# A nanobody against a YegS/DAGK C-terminal domain protein

The starting design is a nanobody of 116 residues, modelled against a YegS/DAGK C-terminal domain-containing protein from Actinomycetota. It sits across an alanine-rich helix and the strands beside it. The structures here are predictions, and every verdict on binding is calculated from them rather than measured.

Target sequence: MTIRKGEPWGSVGPLPPATVRVRSDAEVRGVIAAARAAGTAPPPVALLGGSLMRAVGGTGDERRLDGEVAILPVDVVRVELDDLETWCVAHVVARRTWWRGELVAVMNAEFLGSWDVAPRGHPNDGRVDVVEVDATMSVRDRWRARGRLPSGTHVPHPAIRVRQRDTFERSFDRPMSIRVDGVDAGVSRRLRCVVEPDALVVCV

Starting nanobody: EVQLQASGGGLVQAGGSLRLSCAASRSLSGLLYNGWYRQAPGKQRELVASISRGGKTNYPDSVKGRFAISRDNAENTVYLQMNSLKPEDTAVYYCNTLDKNYLFFWGQGTQVTVSS

This is the structural model for those sequences.
């Protein structure tokens, strides 16, 4: 089941049994990857850090886990590259550099670090926000956009497109550097992202 | 990066056995998991066996007791021993690995056909 941003979702209760405590988006990826490799459903995860935690309103205060927590289903993104597959919970970035060439950010969560890259993003609306920077965007305009990223005011801009998709696919003219949830995934000429709805239960 | 090549498929009568091999381009000891999957025509790819770096194995009920995954680190090869084969085991079989960065690398498939 998917919902729109601003709608109530999930439930409240004690931390589910067998919940794994995680402190980063990469640790959430590890839980999902191990479950997929073992052919099992991932356990619930309690979020104590990362962009996904921030997107669902978590504080990172471990003491809150001793009482009632929000128990939320979230979407996970299947990521297909030239010669590999992985899963993403927060964001995928494909770029040459930040300052030159095209750049694509596929956002399941609103934030990339301190940057509000996808102000309309929601981790359970069945979609990702795809932010595309045109290769022709000048260095000056990129500096200006960088200054606006913490507040999410980098958009609108003629060289920046933002679209919501349940599937996104690109073939690039050049190999692009790929980072998934902040972890290097090598280079790829192809990127395909497919939303898997309600694939993970998170607690905050 | 890991390149994988699956082999050992073929035609076998029901009740028979096959052993599939998956040769890896680099050492298996640095990988978190090795797995075997299958995909029948018109079906989703499904896991049939996995083995963790620590040697823990997992099988779905459909093949448990009939299939066995193993690995030989000296030969950089993962095996799938398939016994008591049934026609419903007919599929293309794929191996994969999960590396320390949570990236799944897939091999080319090998066809297994079980006649009734």
């Amino acid at each position: 089941m998917t919902i729109r941003k601003g709608e109530p979702w999930g439930s409240v209760g004690p931390l589910p049994p067998a919940t794994v405590r995680v402190r980063s988006d990469a640790e959430v990826r590890g839980v999902i990857a191990a479950a997929r490799a073992a052919g099992t459903a991932p356990p619930p995860v309690a979020l104590l850090g990362g962009s996904l935690m921030r997107a669902v309103g978590g504080t990172g205060d471990e003491r809150r886990l001793d009482g009632e927590v929000a128990i939320l289903p979230v979407d996970v993104v299947r990521v297909e590259l030239d010669d590999l597959e992985t899963w993403c919970v927060a964001h995928v970035v494909a770029r040459r550099t930040w300052w030159r060439g095209e750049l694509v950010a596929v956002m399941n969560a609103e934030f990339l670090g301190s940057w509000d890259v996808a102000p309309r993003g929601h981790p359970n609306d069945g979609r990702v926000d795809v932010v595309e920077v045109d290769a022709t965007m000048s260095v000056r305009d990129r500096w200006r956009a960088r200054g606006r990223l913490p507040s999410g005011t980098h958009v609108p801009h003629p060289a920046i497109r933002v679209r919501q998709r349940d599937t996104f696919e690109r073939s690039f003219d050049r190999p692009m550097s790929i980072r998934v949830d902040g972890v290097d995934a090598g280079v790829s000429r192809r990127l395909r992202c497919v939303v898997e709805p309600d694939a993970l239960v998170v607690c905050v | 990066e890991v390149q994988l090549q699956a082999s050992g498929g073929g035609l076998v009568q029901a009740g028979g056995s096959l052993r599939l091999s998956c040769a890896a381009s680099r050492s298996l000891s640095g990988l978190l998991y090795n797995g075997w999957y299958r995909q029948a025509p018109g079906k989703q790819r499904e896991l049939v066996a996995s083995i963790s770096r620590g040697g823990k194995t997992n099988y779905p009920d459909s093949v448990k007791g009939r299939f066995a995954i193993s690995r030989d680190n000296a030969e950089n090869t993962v095996y799938l021993q398939m016994n008591s084969l049934k026609p419903e085991d007919t599929a293309v079989y794929y191996c994969n690995t999960l590396d320390k960065n949570y990236l799944f690398f897939w091999g080319q498939g090998t066809q297994v056909t079980v006649s009734s």

Residues are numbered sequentially along each chain, with no antibody numbering scheme. On the helix side, the binder's Tyr33 (CDR1) covers target Ala34, Ala37 and Ala38. From CDR2, Ser50 hydrogen-bonds to the backbone of target Ala37, and Asn58 rests against target Ala38.

The binder's CDR3 bridges helix and strands. Its Leu98, Asn101 and Tyr102 meet the helix around target Arg29 and Ala33, while Leu103, Phe104 and Phe105 lie along the target stretch from Leu84 to Trp87. In the framework, Trp106 hydrogen-bonds to target Glu85, and Glu1 sits near the similarly charged target Asp83.

Each variant introduces changes into the best design so far, called the parent, and is compared with it.

## CDR3 between helix and strands

The first variant combines p.Lys100Asp and p.Leu103Phe. Lys100 has no lasting contact with the target, while Leu103 touches target Leu84, Thr86 and Ala185. The pair is predicted to boost binding and becomes the parent. Phe103 keeps those neighbours and also reaches target Arg29, Val183 and Asp184, and the binder's Trp106 gains a backbone hydrogen bond with target Asp83. The broad ring probably fills this site better, though Asp100 could contribute without touching the target.

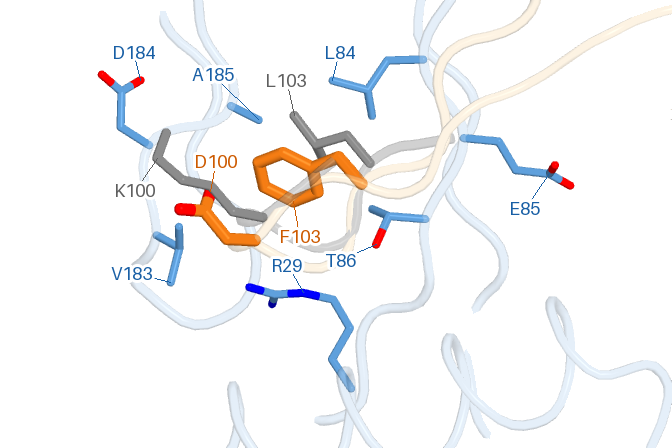
The p.Leu103Phe and p.Lys100Asp changes near target Arg29, Leu84, Thr86 and Ala185, with old side chains gray, new ones orange and target residues blue. Throughout, dashed lines are the polar contacts of just the one model drawn; the text counts only contacts that most of the models share.

Next come p.Asn34Leu and p.Tyr102Gly. The binder's Asn34 makes no steady contact, and Tyr102 lies against target Arg29 and Gly30, with a backbone hydrogen bond to target Thr86. This variant outperforms in silico, so both changes are carried forward. Gly102 preserves the hydrogen bond, Leu34 stays out of contact, and Trp106 loses its bond to target Asp83. The contacts do not explain the gain, though glycine may let the loop bend more comfortably.

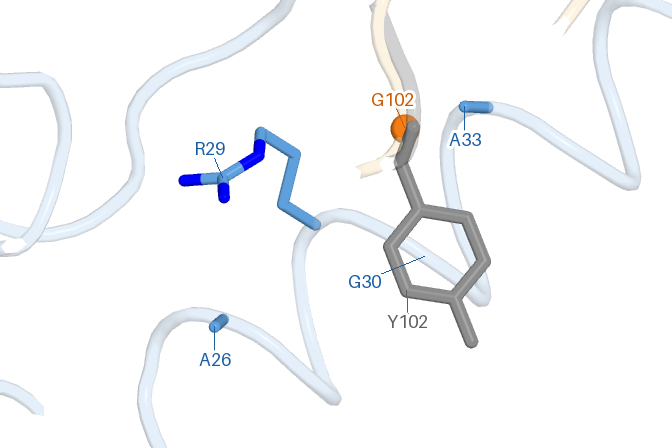
The p.Tyr102Gly change beside target Ala26, Arg29, Gly30 and Ala33.

With p.Phe103Leu and p.Phe105Tyr, the ring spanning target Arg29, Leu84 and Ala185 reverts to leucine, and the ring resting on target Leu84 acquires a hydroxyl. Predicted binding is much weaker, and the parent stays. The model finds no reliable placement for this variant. Leucine did fit in the starting design, so the cause may involve Tyr105 or the changes adopted since.

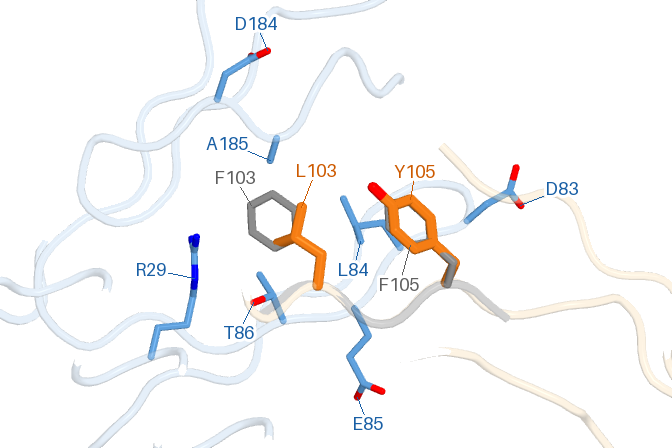
The p.Phe103Leu and p.Phe105Tyr changes near target Arg29, Leu84, Thr86 and Ala185.

## The helix face and nearby loop positions

The changes p.Asn58Gln and p.Leu98Ala lengthen the residue touching target Ala38 and shorten the one touching target Ala33. The calculation strongly disfavors them. With no trustworthy pose to inspect, a lost hydrophobic contact and an awkwardly long amide both remain possible explanations.

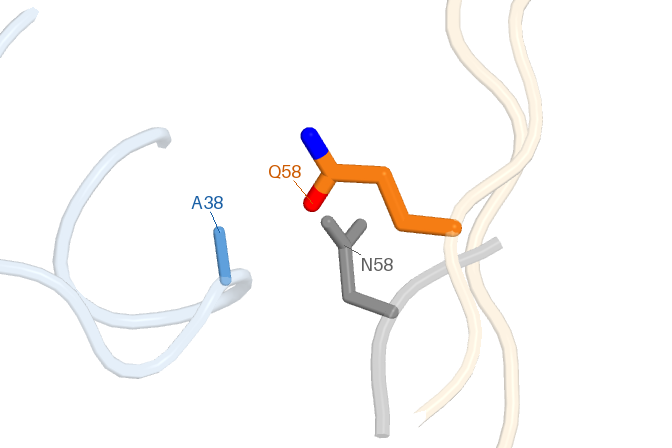
The p.Asn58Gln change next to target Ala38.

Neither residue replaced by p.Leu31Phe and p.Asp99Asn has a persistent contact with the target. Together the changes are predicted to be helpful, and this variant takes over as parent. The new side chains also stay clear of the target, while the binder's Phe104 loses its contact with target Arg36. The benefit may be indirect, through loop shape or the removal of a negative charge.

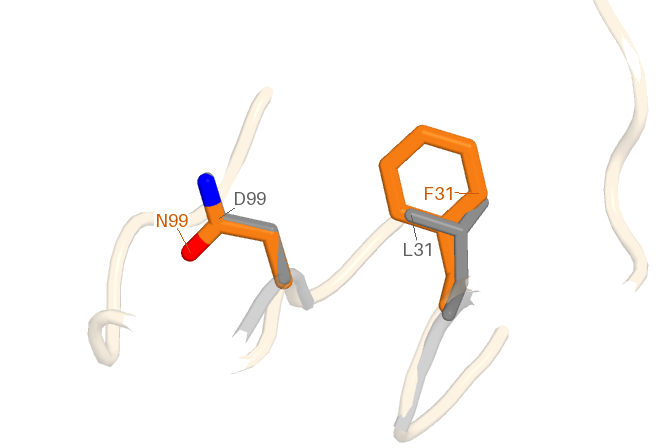
The p.Leu31Phe and p.Asp99Asn changes, with no target residue close enough to draw.

## The aromatic contacts and their neighbours

Another variant pairs p.Phe103Val with p.Phe105Tyr, again altering the ring that reaches from target Arg29 to Ala185 and its neighbour on target Leu84. It underperforms in silico and is set aside. Val103 touches only target Leu84, as does Tyr105. Phe104 regains target Arg36 and Trp106 its backbone bond to target Asp83, but these apparently cannot make up for the lost coverage. Why valine fares less badly than leucine did alongside Tyr105 is unclear, and the parents differ.

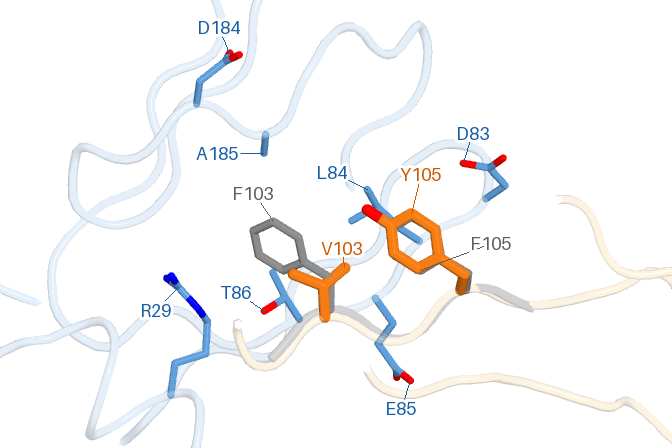
The p.Phe103Val and p.Phe105Tyr changes near target Arg29, Leu84, Thr86 and Ala185.

In p.Tyr33Val with p.Gly102Asn, the ring over target Ala34, Ala37 and Ala38 shrinks, and the glycine bonded to target Thr86 gains a side chain. The combination is predicted to diminish binding. Asn102 keeps the backbone bond and adds contacts with target Gly30 and Ala33, but Val33 reaches only target Ala37. Alanines offer little surface individually, so a ring that covers several at once is probably hard to replace.

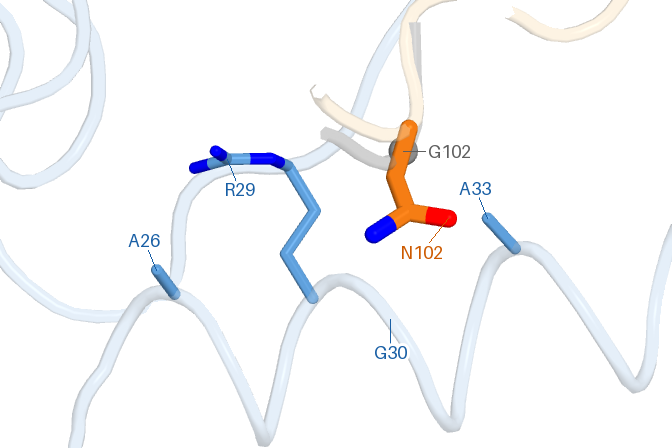
The p.Gly102Asn change beside target Ala26, Arg29, Gly30 and Ala33.

The pair p.Leu32Val and p.Ser50Ile alters a residue with no steady contact and the serine bonded to the backbone of target Ala37. Predicted binding falls sharply. Ile50 has no hydroxyl for that bond and leans on target Ala38, which the binder's Tyr33 and Asn58 no longer touch. A bulky side chain here may crowd its neighbours off the helix, though an indirect effect of Val32 cannot be excluded.

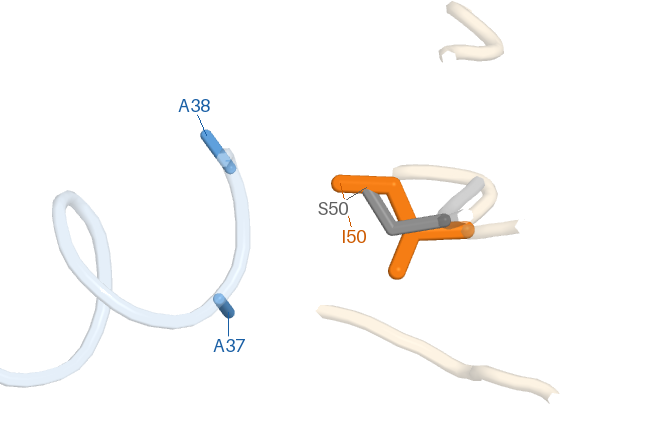
The p.Ser50Ile change beside target Ala37 and Ala38.

Back in CDR3, p.Gly102Arg and p.Phe105Ala replace the glycine bonded to target Thr86 and the ring on target Leu84. These changes are predicted to be very harmful. The nanobody no longer settles into a convincing pose. Arginine could be hard to accommodate near target Arg29, and alanine would leave target Leu84 less covered.

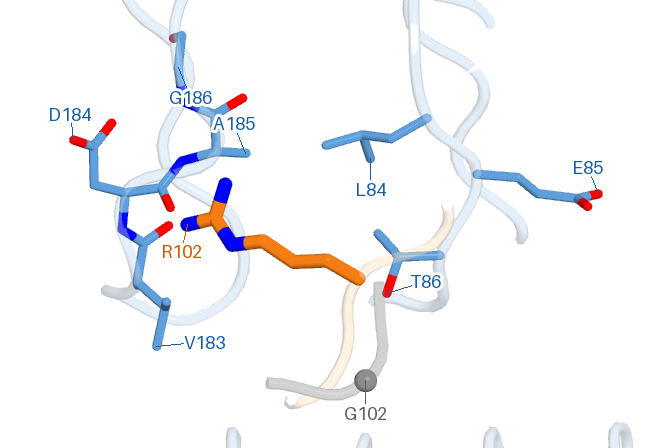
The p.Gly102Arg variant overlaid on the parent's pose, near target Leu84, Thr86, Val183 and Ala185.

## Along the helix, from Arg29 to Ala38 of the target

The changes p.Tyr33Asp and p.Asn101Arg place charges at the tyrosine covering the helix alanines and at the asparagine whose backbone bonds to target Arg29. The variant underperforms badly in silico. Arg101 keeps that bond, touches target Val183 and hydrogen-bonds to the backbone of target Asp184, while Asp33 retains only target Ala37. Trading a ring for a charge against nonpolar alanines may cost more than the arginine's new contacts return.

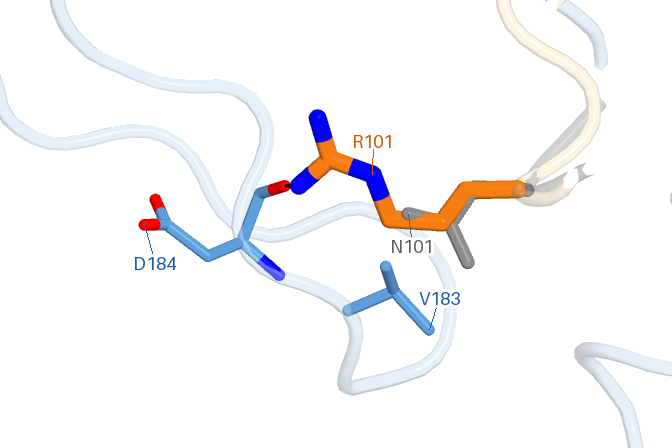
The p.Asn101Arg change near target Val183 and Asp184.

Two rings become aliphatic in p.Tyr33Val with p.Phe104Leu. Tyr33 covers the helix alanines, and Phe104 lies against target Ala33, Ala37, Glu85 and Trp87, pairing its backbone with that of Glu85. Predicted binding is far weaker. Leu104 keeps the strand contacts but loses the helix, Val33 misses target Ala34, and the binder's Ser50 shifts its bond from target Ala37 to Ala38. Val33 appeared earlier in a milder loss, which suggests that the ring at position 104 matters.

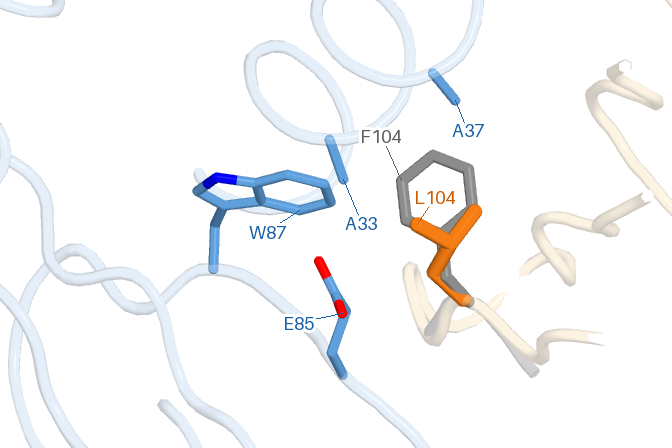
The p.Phe104Leu change among target Ala33, Ala37, Glu85 and Trp87.

With p.Tyr33Gly and p.Asn58Ser, both binder side chains resting on target Ala38 are cut back. This variant is heavily disfavored by the calculation. Ser58 still touches Ala38 and adds a hydrogen bond to its backbone, whereas Gly33 has no lasting contact. The uncovered alanine patch is the likelier source of the loss.

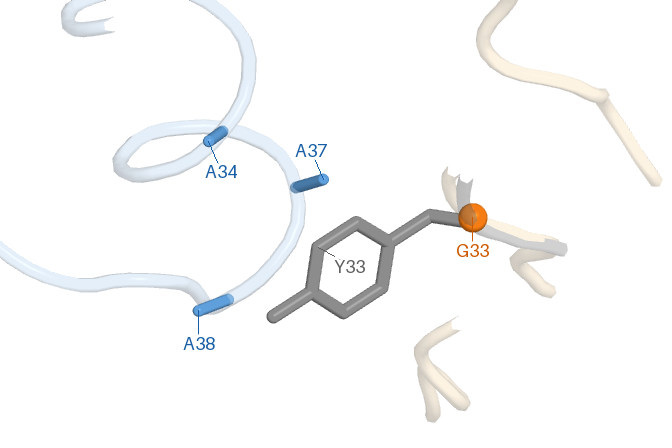
The p.Tyr33Gly change beside target Ala34, Ala37 and Ala38.

## The CDR3 loop and its supporting contacts

The changes p.Gly102Asp and p.Phe103Lys put opposite charges at the glycine bonded to target Thr86 and the ring between target Arg29 and Leu84. They are predicted to diminish binding greatly, and no dependable pose emerges. A flexible, charged lysine is probably a poor substitute for a flat ring on this partly hydrophobic surface, although Asp102 may share responsibility.

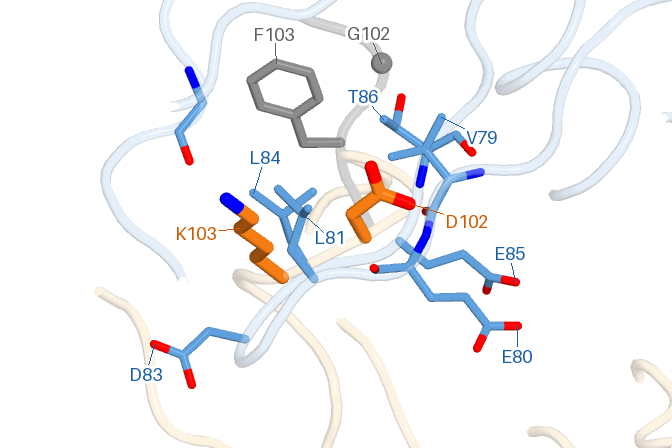
The p.Phe103Lys and p.Gly102Asp variant overlaid on the parent's pose, near target Leu84, Glu85, Thr86 and Ala185.

In p.Ser50Thr with p.Asn101Ser, the residues hydrogen-bonded to target Ala37 and Arg29 are exchanged for other small polar ones. Predicted binding is much weaker. Both bonds survive, and the binder's Asn58 trades its packing on target Ala38 for a hydrogen bond to that residue's backbone. Such small differences do not account for so large a drop.

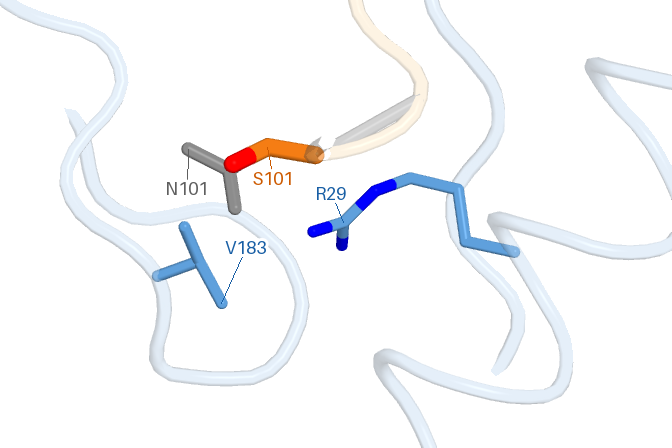
The p.Asn101Ser change near target Arg29 and Val183.

The pair p.Phe103Thr and p.Phe104His replaces the adjacent rings that cover target Leu84 to Trp87 and reach across to the helix. The calculation disfavors it by a wide margin and cannot place the nanobody with confidence. Both replacements are smaller and more polar, which plausibly erodes the hydrophobic centre of the interface.

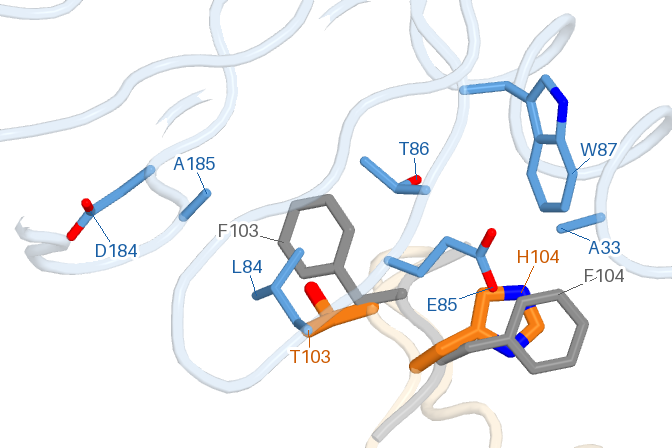
The p.Phe104His and p.Phe103Thr variant overlaid on the parent's pose, near target Ala33, Leu84, Thr86 and Trp87.

Two changes seen earlier now meet: p.Leu98Ala, at the contact with target Ala33, and p.Gly102Asp, at the backbone bond to target Thr86. They are predicted to be harmful. Ala98 loses contact, while Asp102 keeps the bond and touches target Ala33. The binder's Tyr33, Phe103 and Phe104 lose target Ala38, Arg29 and Ala37 respectively, suggesting a looser seat on the helix. Because a pose survives here, the earlier partners Gln58 and Lys103 probably contributed to those larger losses.

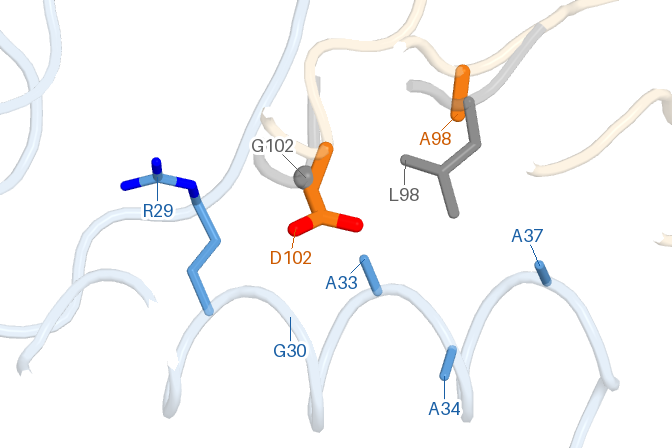
The p.Gly102Asp and p.Leu98Ala changes along target Arg29, Gly30, Ala33 and Ala37.

## Around the target's Ala37

The changes p.Tyr33Pro and p.Phe104Met replace the rings that approach target Ala37 from CDR1 and CDR3. In silico, the variant underperforms severely. Pro33 touches only Ala37, and Met104 keeps its backbone bond and most neighbours but loses target Ala33. The binder's Ser50 and Asn58 also let go of the helix, so the rings may help position CDR2.

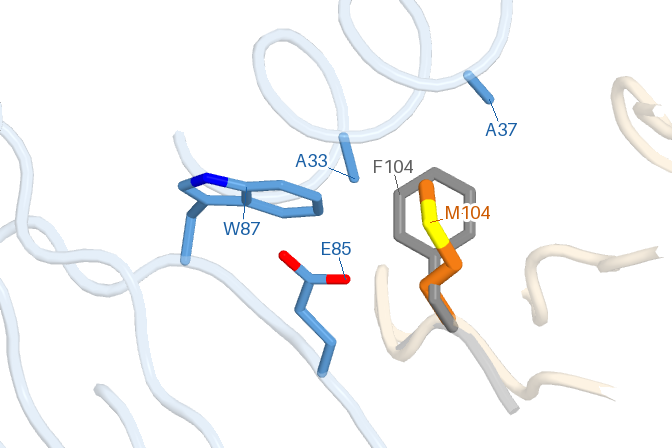
The p.Phe104Met change among target Ala33, Ala37, Glu85 and Trp87.

In CDR1, p.Leu32Gly removes a side chain with no steady contact, and p.Tyr33Met replaces the ring over the helix alanines. The pair is predicted to diminish binding substantially. Met33 reaches target Ala37 and Ala38 but not Ala34, and the binder's Trp106 stops packing against target Glu85. Methionine may cover the patch less well than a flat ring, and glycine may loosen the loop.

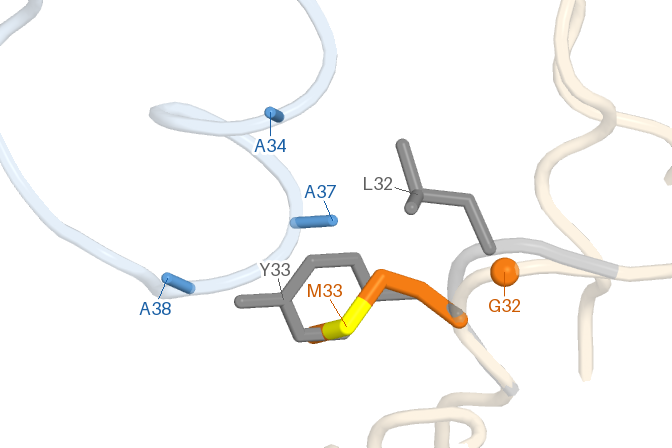
The p.Tyr33Met and p.Leu32Gly changes near target Ala34, Ala37 and Ala38.

## What this target wants from a binder

The best design overall carries p.Leu31Phe, p.Asn34Leu, p.Asp99Asn, p.Lys100Asp, p.Tyr102Gly and p.Leu103Phe. Its interface is modelled with confidence, and its predicted binding is much stronger than that of the starting design.

Final nanobody: EVQLQASGGGLVQAGGSLRLSCAASRSLSGFLYLGWYRQAPGKQRELVASISRGGKTNYPDSVKGRFAISRDNAENTVYLQMNSLKPEDTAVYYCNTLNDNGFFFWGQGTQVTVSS

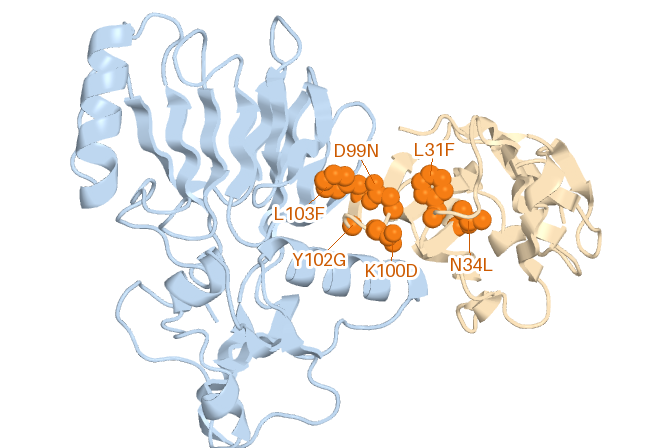
The final complex, with the target pale blue, the binder pale orange and side chains that differ from the start as orange spheres.

The predictions favor broad aromatic side chains across the target's helix and neighbouring strands. The binder's Tyr33 covers target Ala34, Ala37 and Ala38. Phe103 spans target Arg29, Leu84, Thr86 and Val183 to Ala185, and Phe104 links the helix to target Glu85 and Trp87. Phe105 on target Leu84 and Leu98 on target Ala33 complete the hydrophobic cover.

Around these, the calculation prefers small residues in the binder: Ser50 and Asn58 at the end of the helix, and Asn101 and Gly102 making backbone hydrogen bonds to target Arg29 and Thr86. Framework Trp106 supplies a hydrogen bond to target Glu85. Positions away from the contact surface are also worth exploring, since one predicted gain comes from those alone.

Changes always came in pairs, so each single preference is an inference. Taken together, the predictions argue against shrinking the rings or replacing them with polar or charged groups, and against adding bulk at binder positions 50 and 102. New contacts at the margins never compensate, in these models, for giving up the central aromatic packing.